Researcher: The target is an immunoglobulin V-set domain-containing protein from the horse, Equus caballus.

Target sequence: MGRVQGDMYVLLLTFWNLHIAAQLTVESVPPNGIQGKDILLLVSNLPANRLGYVWYKGDRVEPKLQIVSYIINTSEITPGTVYSGREKIYADGSLLFQNATPGDTGYYTLQVIKRTLLTEVGTGQLHVYKPVSKPSI

Starting antibody Fv: VH: QVQLQESGPGLVKPSETLSLTCTVSGSSISRYLWHWVRQPPGKGLEGLGVIVLDDTVYYNSALMSRVTISKDNSKSQVSLKMSSLTAADTAVYYCARGELITYADVWGQGTTVTVSS VL: DIQMTQSPSSLSASLGDRVTISCSASQGISDYLNWYQQKPDGTVKLLIYYASSLQSGVPSRFSGSGSGTDYTLTISSLQPEDIATYYCQQHYGAIMTFGGGTKLEIK

Modeller: All structures and outcomes here are computed predictions, untested by experiment.

Researcher: Numbering each chain sequentially, with H: and L: for the antibody's heavy and light chains and no prefix for the target, what does H:Y58H/H:Y103E do?

Modeller: H:Y58 hydrogen-bonds to the R115 backbone, and H:Y103 rests against L117. The pair is predicted to impair binding, so the starting design remains the parent sequence. The variant cannot be placed reliably, but a charged glutamate plausibly makes a poor neighbour for leucine.

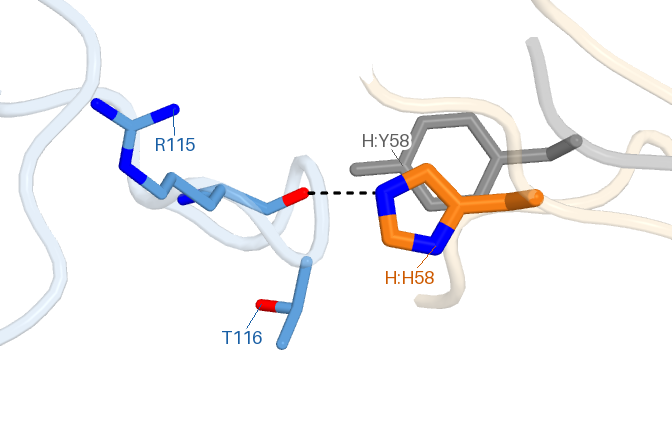
H:Y58H near R115 and T116, with the old side chain gray, the new one orange and target residues blue. These views use one predicted model apiece and draw its polar contacts as dashes; the text follows the consensus of the predictions, so the two can differ.

Researcher: What about H:D54L/L:Y32L?

Modeller: H:D54 forms a salt bridge with R115, hydrogen-bonds to N73 and touches L51. L:Y32 lies against L118 and hydrogen-bonds to T119. Predicted binding is impaired, and both mutations are dropped. No dependable pose emerges, though leucine side chains could make none of those polar bonds.

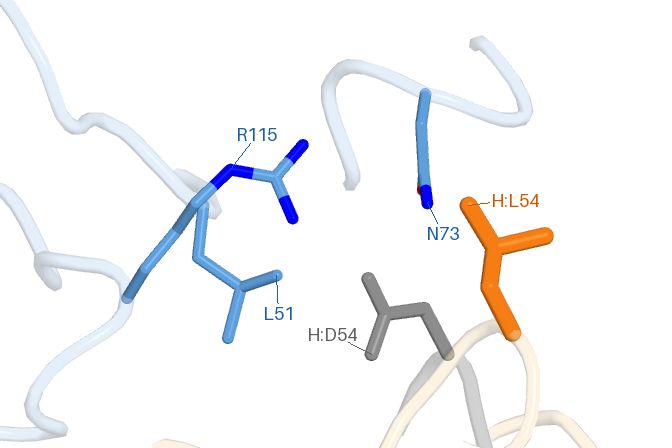
H:D54L with L51, N73 and R115.

Researcher: And H:S30T, in CDR-H1?

Modeller: The serine has no lasting target contact. Predicted binding is essentially unchanged, so the parent sequence stays. Threonine finds no stable partner either.

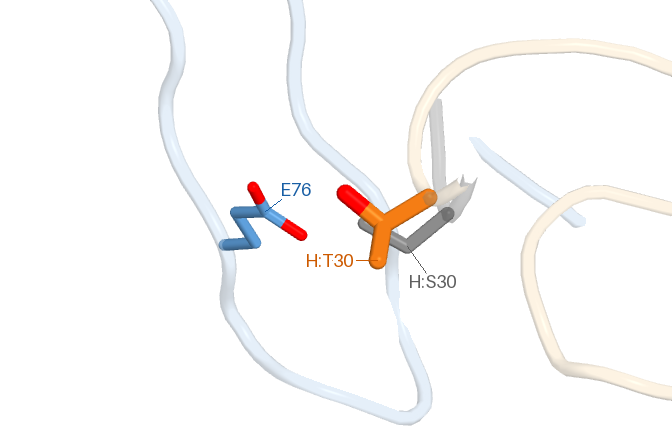
H:S30T with E76.

Researcher: What happens next door with H:R31E?

Modeller: The arginine makes a salt bridge with E76 and both touches and hydrogen-bonds to T78. Reversing its charge is predicted to impair binding severely, so arginine stays. The resulting pose is uncertain, but repulsion from E76 is a likely cause.

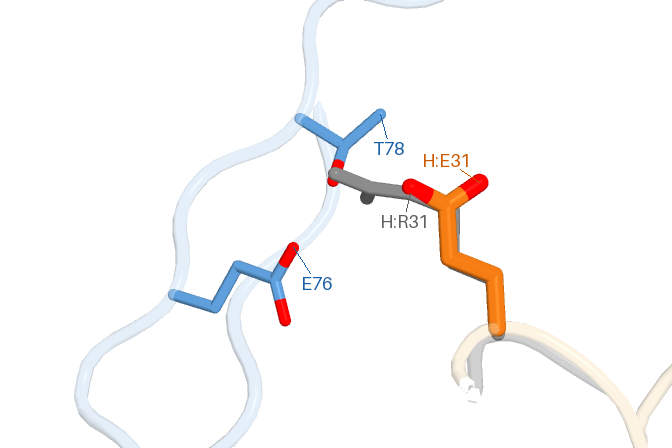
H:R31E laid onto the parent's pose, with E76 and T78.

Researcher: How does H:L53P/H:I101V fare?

Modeller: H:L53, in CDR-H2, sits against I71, while H:I101, in CDR-H3, meets V61 and P63. This pair is predicted to improve binding and enters the parent sequence. Proline reaches L51 as well as I71, valine keeps P63, and H:S30 gains a hydrogen bond to E76. The compact ring may suit that hydrophobic patch, although neither mutation is isolated.

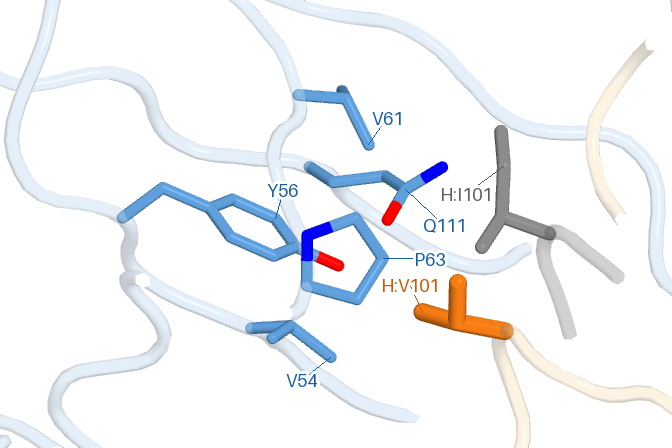
H:I101V with V54, Y56, V61, P63 and Q111.

Researcher: From there, what does H:R31N/H:D54Y do?

Modeller: H:R31 now leans on E76 and T78, hydrogen-bonding to the latter, while H:D54 touches N73 and pairs with R115. The mutations are predicted to impair binding and are discarded. Asparagine hydrogen-bonds to T74 and E76, and tyrosine lies along L51, N73 and R115, bonding to the N73 backbone. These gains may not repay the lost salt bridge and the lost bond from H:S30 to E76.

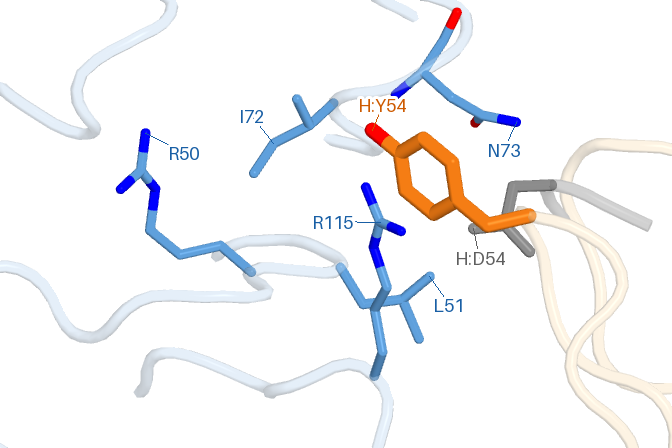
H:D54Y with L51, N73 and R115.

Researcher: What about H:Y58H alone?

Modeller: This CDR-H2 tyrosine rests on R115 and bonds to its backbone. Histidine is predicted to improve binding and is carried forward. It keeps the hydrogen bond while settling against T116, perhaps an easier fit for a smaller ring. That points to H:Y103E as the liability in the first round, although the parent sequence has since changed.

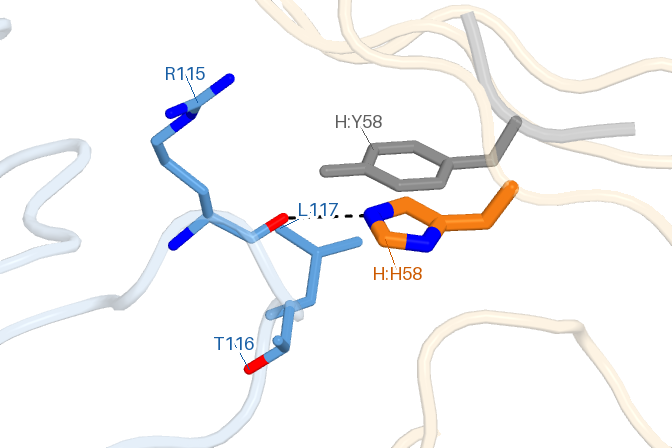
H:Y58H with R115, T116 and L117.

Researcher: And H:S30T/H:T102N?

Modeller: H:S30 only grazes T74 and E76, and H:T102 has no consistent partner. Together the mutations are predicted to improve binding, and both are kept. H:T30 hydrogen-bonds to E76, while H:N102 brushes L117. Branching may help orient threonine's hydroxyl, but H:S30T was neutral earlier, so the gain could depend on H:N102 or the altered surroundings.

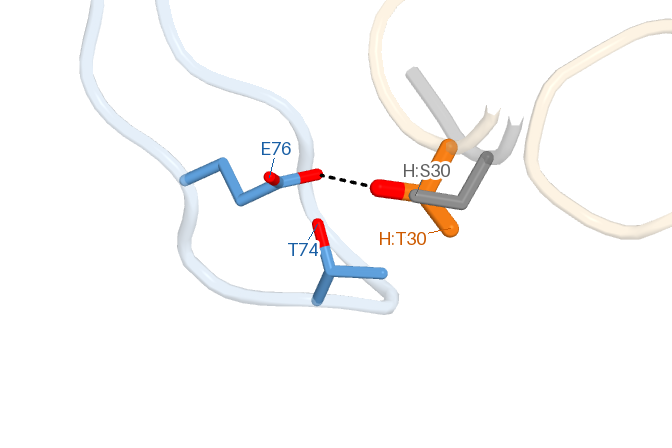
H:S30T with T74 and E76.

Researcher: What comes of H:T30S/H:L33F?

Modeller: H:T30 bonds to E76, and H:L33, also in CDR-H1, nestles against L117. This round is predicted to impair binding sharply, leaving the parent sequence in place. Serine retains the bond, and phenylalanine reaches both L51 and L117, so the contacts do not explain the drop. Crowding by the ring is one possibility.

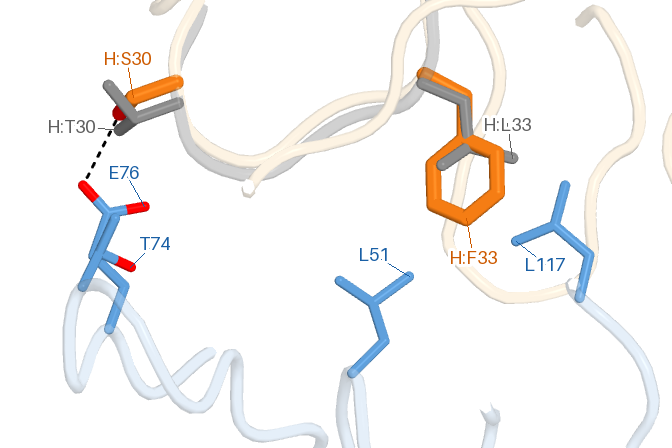
H:T30S/H:L33F with L51, T74, E76 and L117.

Researcher: How about H:S28R/L:Y92F?

Modeller: H:S28 skims E76, and L:Y92 skims L118. Predicted binding stays about level, and neither mutation is adopted. Arginine adds a salt bridge to E76 and a hydrogen bond to T78, while phenylalanine remains marginal to L118. The cost of desolvating and ordering arginine may cancel its gains.

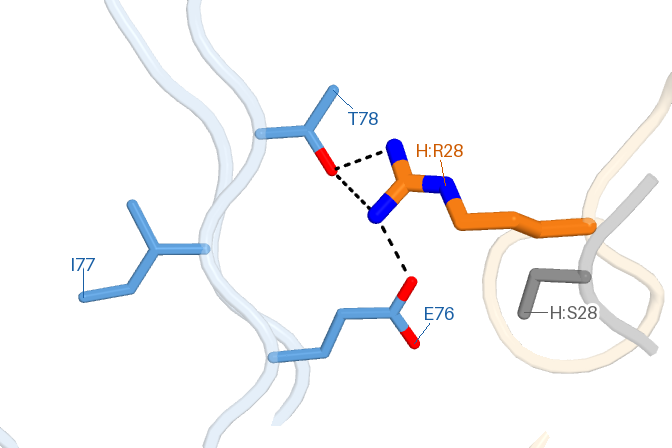
H:S28R with E76, I77 and T78.

Researcher: What does H:P53F change?

Modeller: The proline fits against L51 and I71, and its backbone hydrogen-bonds to N73. Phenylalanine is predicted to impair binding, so proline stays. The hydrophobic partners remain, but the backbone bond disappears, as do the H:T30 bond to E76 and the H:D54 contact with N73. A bulky residue probably shifts the loop, consistent with the earlier gain when proline replaced leucine.

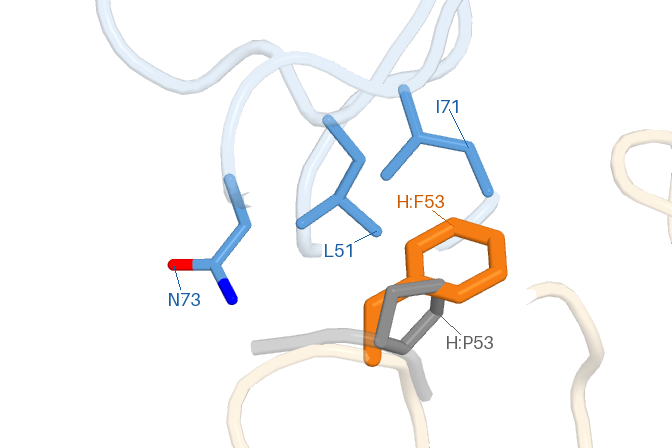
H:P53F with L51, I71 and N73.

Researcher: And L:G93M/L:A94P, in CDR-L3?

Modeller: L:G93 makes no persistent contact, while L:A94 touches L117. The pair is predicted to impair binding and is set aside. Methionine finds no partner and proline still meets L117, so the contacts offer no explanation. The loop may resist being stiffened.

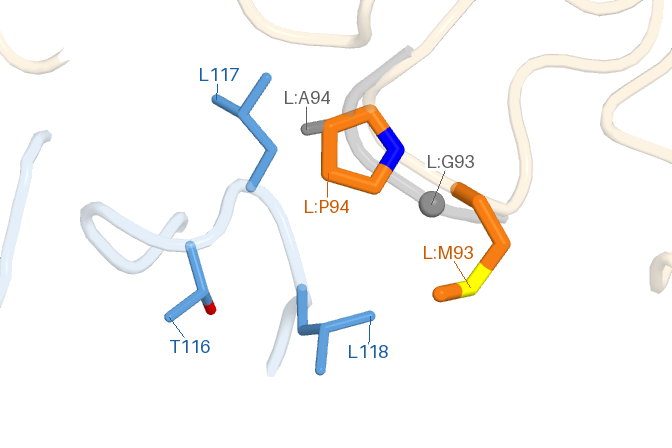
L:G93M/L:A94P with T116, L117 and L118.

Researcher: What follows from H:V50I/H:D54S?

Modeller: H:V50 just reaches L117, and H:D54 holds its N73 contact and R115 salt bridge. Predicted binding is greatly impaired, so the parent sequence stands. Isoleucine sits more fully on L117, but serine merely brushes L51 and N73. Losing the salt bridge is the likely cause: every replacement of H:D54 has fared worse, though always alongside another mutation.

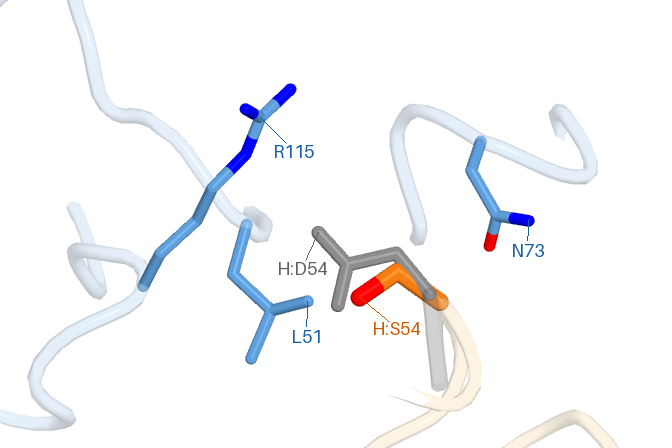
H:D54S with L51, N73 and R115.

Researcher: What about H:V101T/L:S53T?

Modeller: H:V101 now has only glancing contact with V54, Y56 and Q111, as does L:S53, in CDR-L2, with E62, P63 and K64. These mutations are predicted to improve binding and join the parent sequence. H:T101 settles on I113, and L:T53 on P63 and K64. Firmer packing by small, partly polar side chains may be the reason, with either or both contributing.

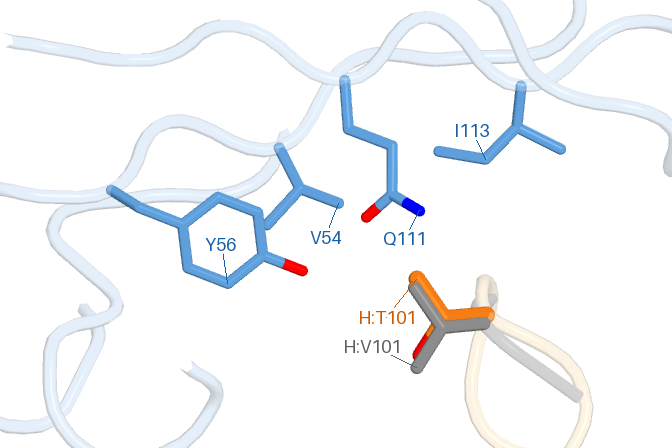
H:V101T with V54, Y56, Q111 and I113.

Researcher: And H:I29L/L:L54R?

Modeller: H:I29 has no regular target partner, and L:L54 lightly touches K64. No appreciable change in binding is predicted, and neither mutation is kept. The new residues engage the target no more than the old ones.

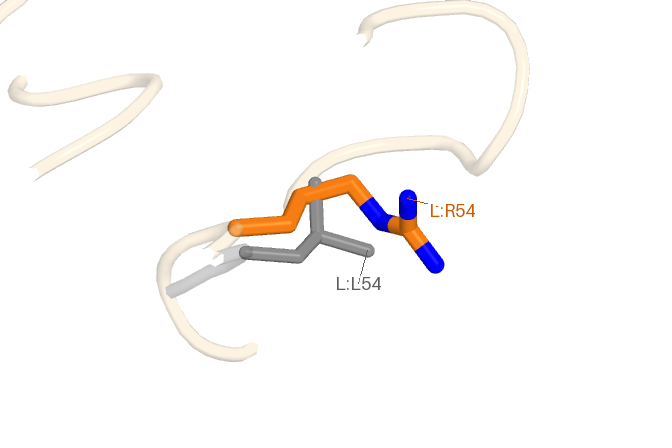
L:L54R, with no target residue near enough to draw.

Researcher: Which design comes out best overall?

Modeller: The one carrying H:S30T/H:L53P/H:Y58H/H:I101T/H:T102N/L:S53T. It is predicted to bind far better than the start, with a confidently modelled interface.

Its sequence: VH: QVQLQESGPGLVKPSETLSLTCTVSGSSITRYLWHWVRQPPGKGLEGLGVIVPDDTVHYNSALMSRVTISKDNSKSQVSLKMSSLTAADTAVYYCARGELTNYADVWGQGTTVTVSS VL: DIQMTQSPSSLSASLGDRVTISCSASQGISDYLNWYQQKPDGTVKLLIYYASTLQSGVPSRFSGSGSGTDYTLTISSLQPEDIATYYCQQHYGAIMTFGGGTKLEIK

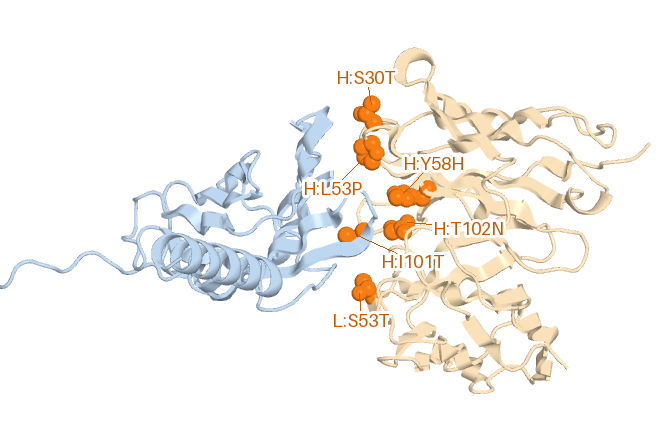
The final complex, with the target pale blue, the binder pale orange and side chains that differ from the start as orange spheres.

Researcher: So what does this target want from a binder?

Modeller: The predictions favor modestly sized side chains over its hydrophobic surface of L51, I71, I113 and L117. H:L33, H:V52, H:P53, H:L100, H:T101 and L:A94 cover that surface, while L:Y49, L:Y50 and L:T53 gather around P63.

They also favor matched polar partners. R115 takes an acid at H:D54 and hydrogen bonds from H:T56 and H:H58. E76 takes the H:T30 hydroxyl, with positive H:R31 nearby on T78, and T119 bonds to L:Y32.

They argue against an acid replacing H:R31 or an aromatic replacing H:P53. From paired mutations, they also caution against removing H:D54, enlarging H:L33, putting a charge in place of H:Y103 or stiffening CDR-L3. Extra contacts alone do not reliably improve predicted binding.